Mutational analysis of a minibinder against GroES

The starting design is a 71-residue minibinder that sits against the co-chaperonin GroES from Acholeplasmataceae, with its third strand paired to a target strand and its second helix lying across the target's N-terminal segment.

Target sequence: MIKPLKNNVILEIKKEETKTESGIILTTESKTKSQFGCVLEVGPEVTSLSKGDEVVYKNYSGTTVEIKGVEYMIIKEEDILAIVK

Starting design: SPEVLRLMKEYGLTLTREEDDGEIIYVVKYRGIARKSGDEIIMTLYIDEKDIKDLPDDLKEFVEYIELAKQ

In silico complex, binder last:
């Protein structure tokens, strides 16, 4: 598991539907939908988020990492726009 | 910048410019193998064109995560 540094947050993102449409549609769908993720880990400097929070985040920010087909996102706390309640 | 080029060469990174529904994004990709498990690792850094000036700092953080993922 990747450990977030500083004010970074690890998100679990839902995948799959975008893969079946094609590479072009995949990127288009990501841009037009609200970006939702579940917080898996928070860095030591994170103050407003906790594990298990569902959040909306800024499009095209951060880093994705894929290991054995499992995709995670590393994103800064500042690029998380809202917590879904 | 010279540091960006050095890091890209050291880690075998590629930088591409892509268009997504009229928006331009820059994509930096890493592909490698985890040392202990042997798993293939694919990491991707996305940068909106308006934020491209932040690439040097973002790349430094990106390679830190590459080293973590490679363990």
């Amino acid at each position: 598991m990747i450990k977030p540094l500083k004010n970074n947050v690890i998100l679990e993102i839902k995948k799959e539907e975008t893969k079946t449409e094609s590479g072009i549609i995949l990127t288009t769908e990501s841009k037009t939908k609200s970006q939702f993720g579940c917080v898996l880990e928070v860095g030591p400097e994170v103050t407003s988020l906790s594990k298990g929070d569902e959040v909306v985040y800024k499009n095209y920010s951060g880093t994705t990492v894929e290991i054995k087909g499992v995709e995670y996102m590393i994103i800064k706390e500042e690029d998380i726009l809202a917590i879904v309640k | 910048s010279p540091e960006v080029l050095r890091l890209m060469k050291e880690y075998g990174l590629t930088l591409t410019r892509e268009e997504d529904d009229g928006e331009i994004i820059y994509v930096v990709k890493y592909r490698g193998i985890a040392r202990k498990s042997g798993d293939e690792i694919i990491m991707t850094l996305y940068i909106d064109e308006k934020d491209i000036k932040d690439l040097p700092d973002d790349l430094k953080e990106f390679v830190e995560y590459i080293e973590l993922a490679k363990q």

Binder I42 and T44 form backbone hydrogen bonds with target E66 and T64, respectively. The helix covers target I2 and L5, while binder D20, I25 and Y46 gather around target Y60. All structures and effects on binding are computational predictions, not measurements. Each variant is compared with the parent, the best design at that point, and residues belong to the binder unless labelled as the target's.

(1) D20E lengthens a first-strand aspartate that rests against target Y60 and hydrogen bonds to it. The variant ranks far worse than the parent and cannot be placed reliably on the target. Since the charge is unchanged, the likely requirement is geometric, with the shorter side chain holding its carboxylate at a suitable distance from the tyrosine.

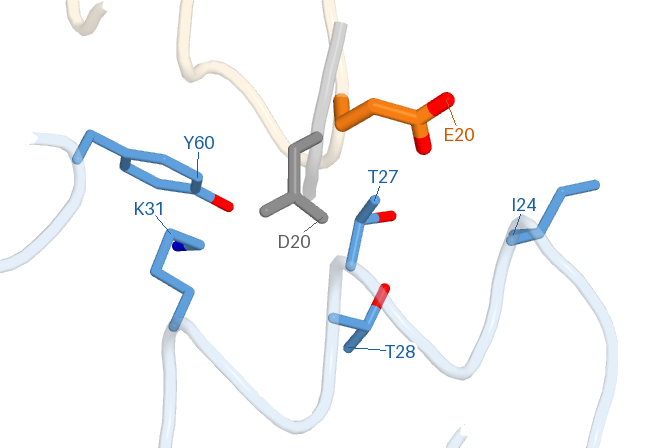
D20E laid onto the parent's pose, with the old side chain in gray, the new one in orange, and target I24, T27, T28, K31 and Y60 in blue. Dashes in these pictures mark polar contacts in a single prediction; some don't hold up in repeat predictions, and the text doesn't count them.

(2) D21H replaces the adjacent loop aspartate, which lies against target K31. The mutation is predicted to impair binding severely, and no dependable binding mode emerges. An acidic residue may suit the neighborhood of this lysine, or aspartate may support the turn in the binder's loop better than histidine does.

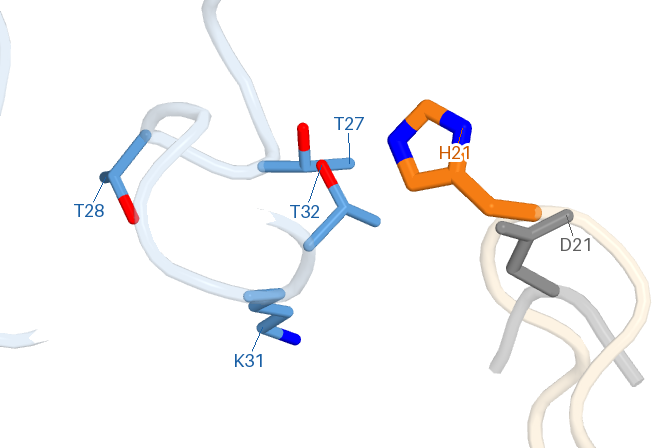
D21H with target T27, T28, K31 and T32.

(3) E64H alters a second-helix glutamate in contact with target L5. The predicted effect is neutral, and the parent is retained. H64 still meets target L5 and I41 gains contact with target I67, while Y65 loses its close fit against target L5 and N8, and L68 parts from target L5. Position 64 apparently does not need a negative charge.

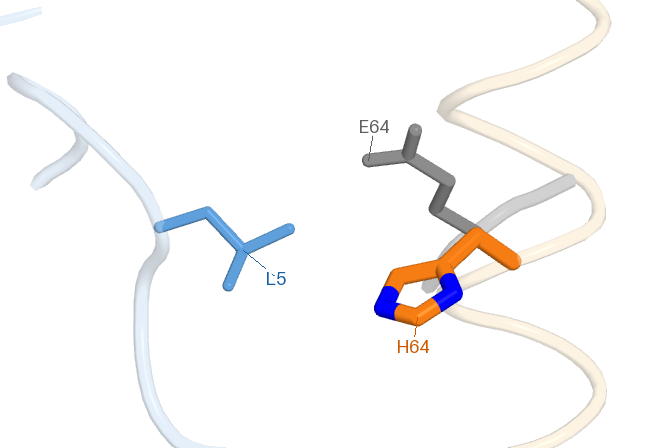
E64H beside target L5.

(4) V63A shortens a second-helix residue that has no consistent contact with the target. This variant outperforms the parent in silico and replaces it. A63 also stays out of the interface, but I41 now meets target I67 and L68 reaches target I2. The effect is probably indirect: alanine favors helices more than the β-branched valine does and may let this one settle differently.

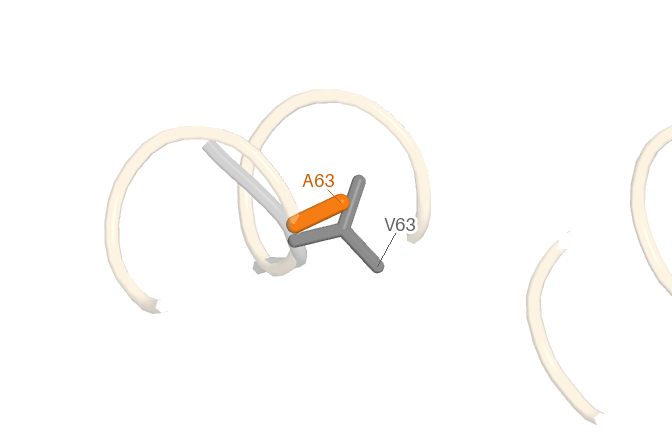
V63A, with no target residue near enough to be drawn.

(5) M43S and F62L together change a third-strand methionine lying against target V65 and a helix phenylalanine lying against target T63. The pair is predicted to be strongly deleterious, leaving the binder without a well-defined position. Both mutations remove nonpolar bulk, which could weaken the interface or the binder's own core, but their contributions cannot be separated.

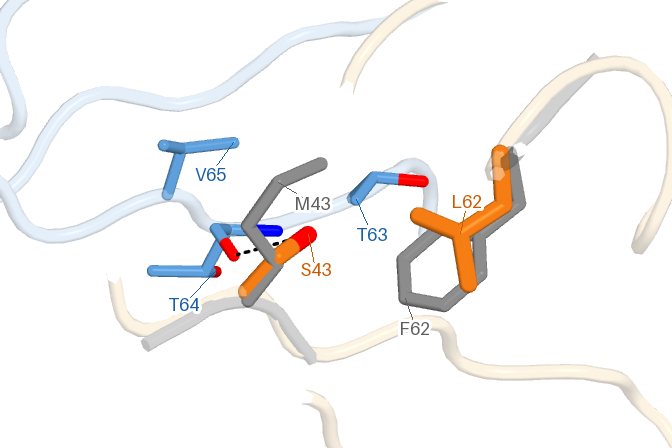
M43S and F62L with target T63, T64 and V65.

(6) Y65N replaces a helix tyrosine that contacts target I2, L5 and I74 and hydrogen bonds to target N8 and the backbone of target L5. Predicted binding diminishes sharply, and the modelled placement is unreliable. Asparagine can form hydrogen bonds, but it probably lacks the reach and the broad nonpolar face needed to cover this patch.

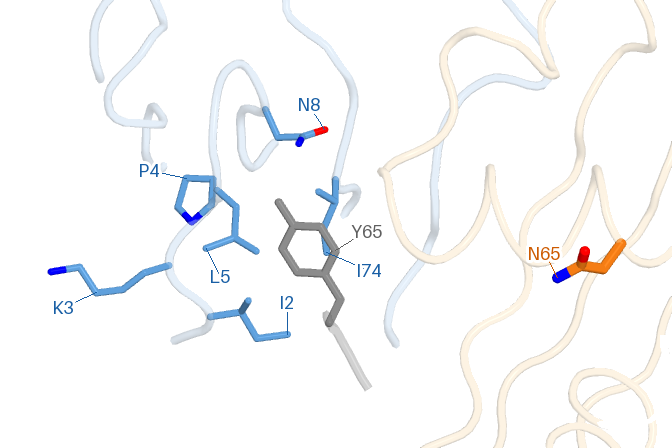
Y65N laid onto the parent's pose, with target I2, K3, P4, L5, N8 and I74.

(7) D39E adds a methylene to a third-strand aspartate that contacts target I67 and K68. The variant underperforms in silico by a wide margin. E39 remains against target K68 but no longer meets target I67. Charge alone is evidently insufficient here, and the compact aspartate may fit this end of the strand better.

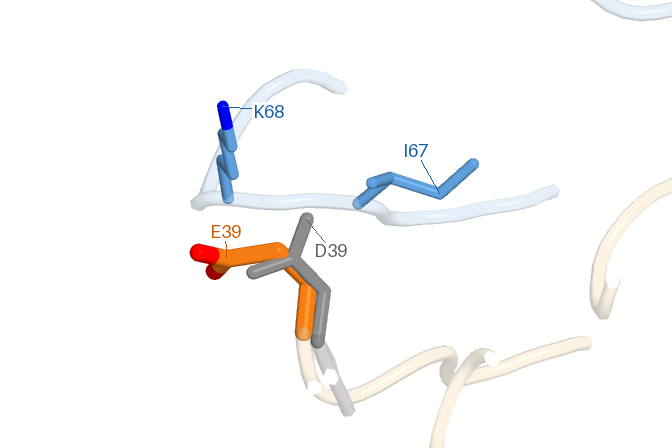
D39E beside target I67 and K68.

(8) I25L and I41V alter two isoleucines, one on the second strand against target Y60 and one on the third against target I67. The combination ranks worse than the parent. Both new side chains keep their partners, although D39 loses contact with target I67. A subtly poorer fit is plausible, but this variant alone cannot assign it to either mutation.

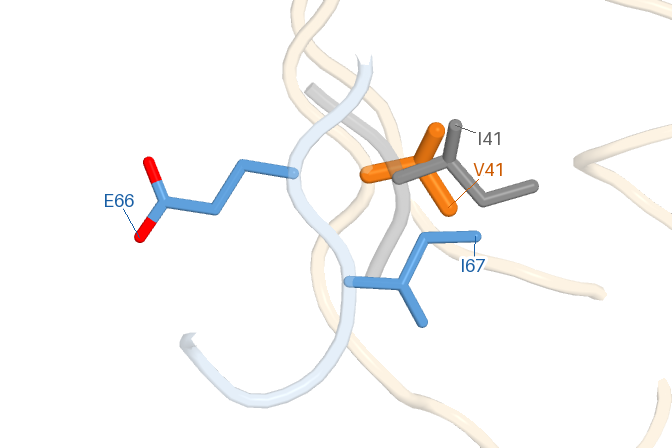
The I41V mutation of this pair, with target E66 and I67.

(9) I41V on its own removes a methyl group from the side chain facing target I67. It is predicted to impair binding. V41 maintains that contact, but the helix loses those of L68 with target I2 and L5 and of A69 with target I2. This mutation could therefore account for the preceding result, leaving the effect of I25L unresolved.

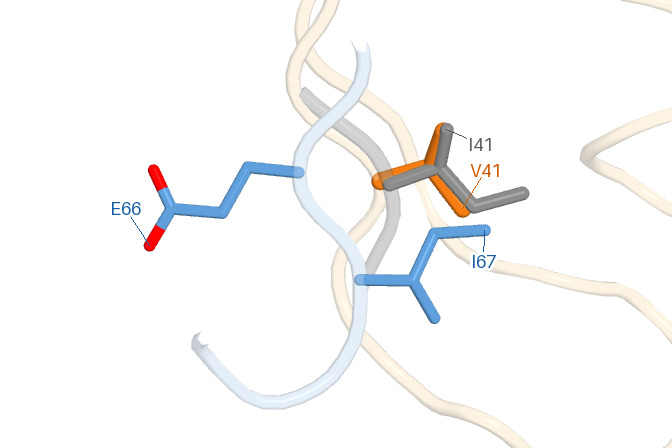
I41V with target E66 and I67.

(10) E40K reverses the charge of a third-strand residue that only grazes target E66, I67 and K68. The variant ranks far worse, with no trustworthy arrangement of the complex. Such light contacts do not explain so large an effect. Repulsion from target K68 or disruption within the binder is possible, though nearby target E66 would ordinarily suit a lysine.

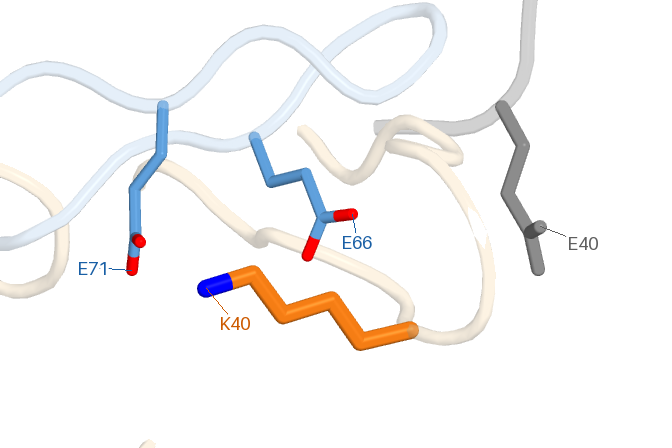
E40K laid onto the parent's pose, with target E66 and E71.

(11) I42D changes a residue whose backbone pairs with target E66, and L68M changes a helix residue touching target I2 and L5. Together they are predicted to improve binding, and both join V63A in the parent. D42 preserves the backbone hydrogen bond despite bringing a like charge near target E66. M68 keeps the leucine's partners and adds target K3. The flexible methionine may follow this segment more closely, but neither mutation is tested alone, so the gain belongs to the pair.

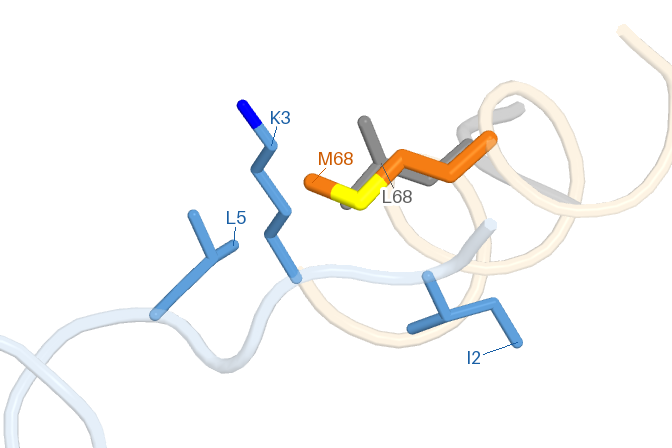
The L68M mutation of this pair, with target I2, K3 and L5.

(12) L45K puts a charge at a third-strand position in only marginal contact with target G62 and T63. The predicted effect is strongly deleterious, and the binder's placement becomes uncertain. With so little direct contact to lose, the cause may be internal: leucine could help hold the pairing strand against the rest of the binder.

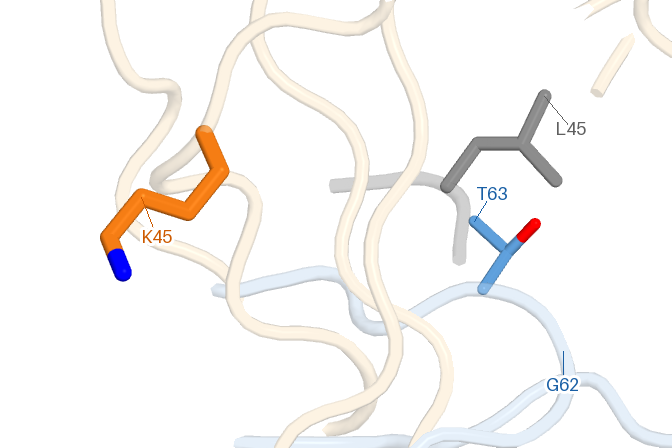
L45K laid onto the parent's pose, with target G62 and T63.

(13) E23I replaces a second-strand glutamate that makes no persistent contact with the target. The variant ranks better and becomes the parent. I23 merely brushes target T32, which hardly explains the gain. Isoleucine's preference for strands, or the removal of a charge from a very acidic stretch, may steady the hairpin carrying D20 and I25.

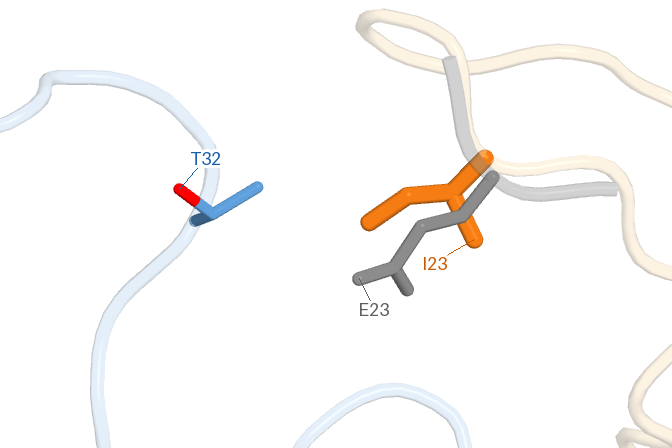
E23I beside target T32.

(14) Y65N is applied to the updated parent, where the tyrosine still covers target I2, L5 and I74 and hydrogen bonds to target L5 and N8. The variant substantially underperforms in silico. N65 hydrogen bonds to target T63 and touches target I74, while M43 gains target T63 and M68 gains target P4 and N8. However, D20 separates from target Y60, and Y46 from target S61. The interface appears to rearrange without making up for the missing ring.

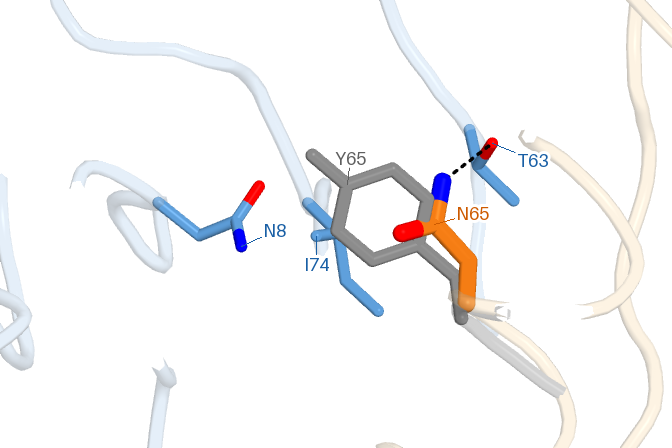
Y65N with the parent laid onto the variant's pose, showing target N8, T63 and I74.

(15) E61D shortens a helix glutamate that hydrogen bonds to target N8. The ranking is essentially unchanged, so the mutation is not carried forward. D61 forms a salt bridge with target K6, as does D58 with target K76, while Y65 loses its hydrogen bond to target N8. These polar gains and losses may roughly cancel.

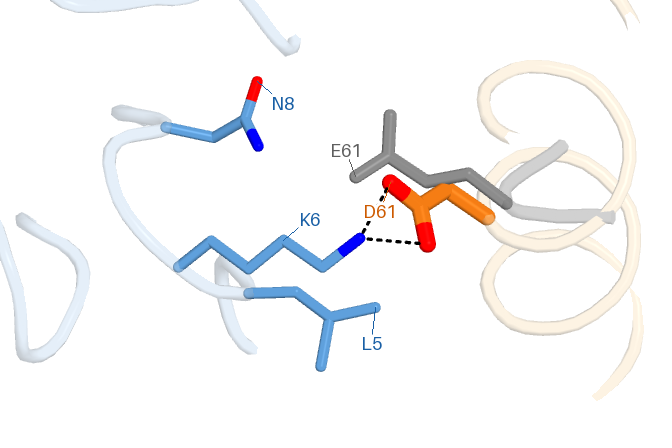
E61D with target L5, K6 and N8.

(16) D39E and L45K are combined. In this parent, D39 contacts target I67 and forms a salt bridge with target K68, while L45 skims target G62 and T63. The pair is predicted to diminish binding greatly, as each mutation did alone. Those local contacts survive, and the helix gains others, including a salt bridge from E61 to target K76. Yet Y46 loses its backbone hydrogen bond to target G62 and its contact with target S61, and D20 no longer rests against target Y60, suggesting that this end of the interface loosens.

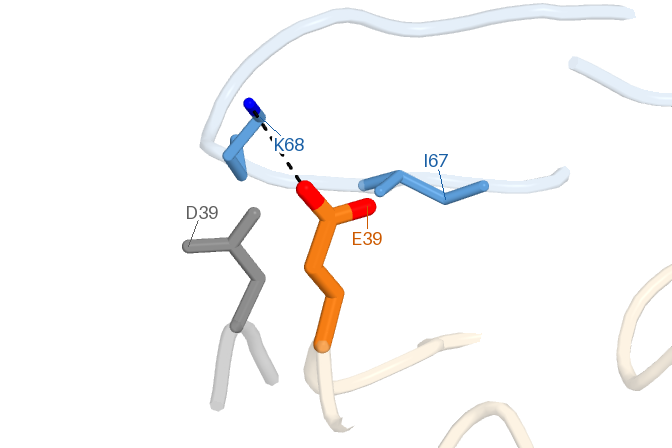
The D39E mutation of this pair, with target I67 and K68.

(17) L15M and E19I change two first-strand residues, neither in sustained contact with the target. The variant performs about as well as the parent in silico and is not adopted. Both new residues stay clear of the interface, and a salt bridge appears between D58 and target K76. As in variant 15, that bridge comes with no net predicted benefit.

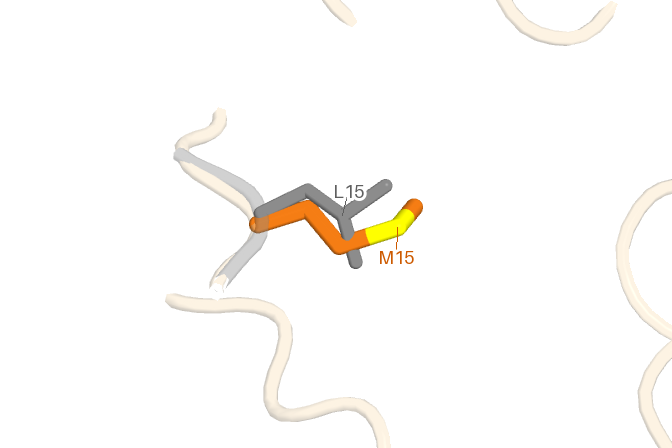
The L15M mutation of this pair, with no target residue close enough to show.

(18) I41V is made in the current parent, where I41 still lies against target I67. It ranks worse once more. V41 retains the contact, and this time no helix contacts are lost, so those losses cannot be the general explanation. The larger isoleucine probably fills the space beside target I67 more completely.

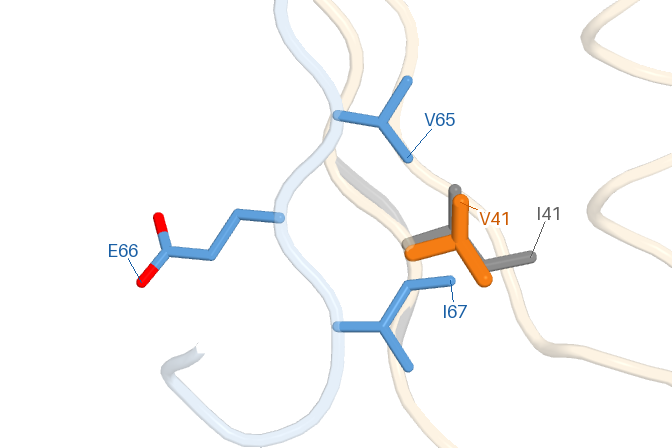
I41V with target V65, E66 and I67.

(19) F62V and A69I shrink the helix residue against target T63 and enlarge the one against target I2. The combination is predicted to impair binding severely. V62 scarcely reaches target T63, whereas I69 contacts target I2 and V65. M43 gains target T63 and E61 forms a salt bridge with target K76, but Y46 loses target S61. Removing the aromatic ring may leave a cavity, consistent with variant 5, although crowding by I69 is also possible.

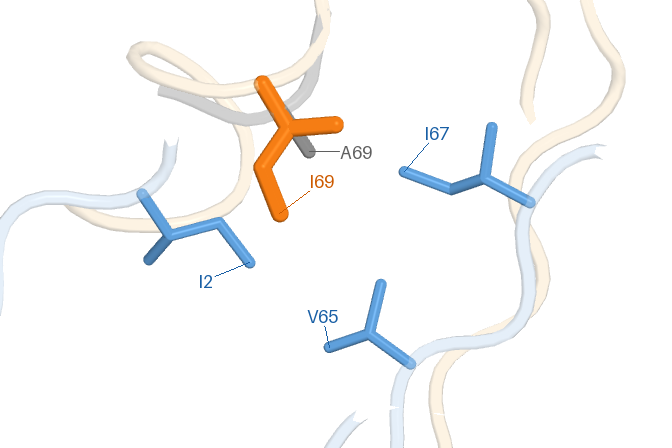
The A69I mutation of this pair, with target I2, V65 and I67.

The best design overall is variant 13, which carries E23I, I42D, V63A and L68M. It ranks far better than the starting design, and its interface is predicted with confidence.

Final design: SPEVLRLMKEYGLTLTREEDDGIIIYVVKYRGIARKSGDEIDMTLYIDEKDIKDLPDDLKEFAEYIEMAKQ

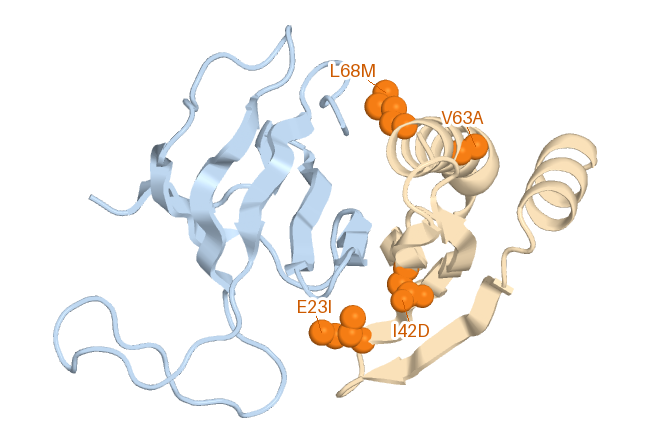
The final complex, with the target in pale blue, the binder in pale orange, and the side chains changed by E23I, I42D, V63A and L68M as orange spheres.

Against this target, the predictions favor a binder that pairs a strand with the target and lays a helix over the neighboring nonpolar patch. The backbones of positions 42, 44 and 46 hydrogen bond to target E66, T64 and G62, supported by M43 against target V65 and by isoleucine, in preference to valine, at 41. The helix calls for tyrosine at 65, combining an aromatic face with hydrogen bonding, flanked by nonpolar F62 and M68. Aspartate is favored at 20, 21 and 39, beside target Y60, K31 and K68, respectively. Alanine at 63 and isoleucine at 23 help with little or no direct contact, while positions 61 and 64 tolerate the polar replacements tested.

The predictions disfavor glutamate at 20 or 39, histidine at 21, lysine at 40 or 45, and asparagine at 65. They also caution against shrinking M43 or F62, although that evidence comes only from paired mutations. Perfect charge matching appears unnecessary, since the final design leaves D42 near target E66 and K50 near target K58. Overall, they favor intact strand pairing and closely fitting side chains over additional peripheral salt bridges.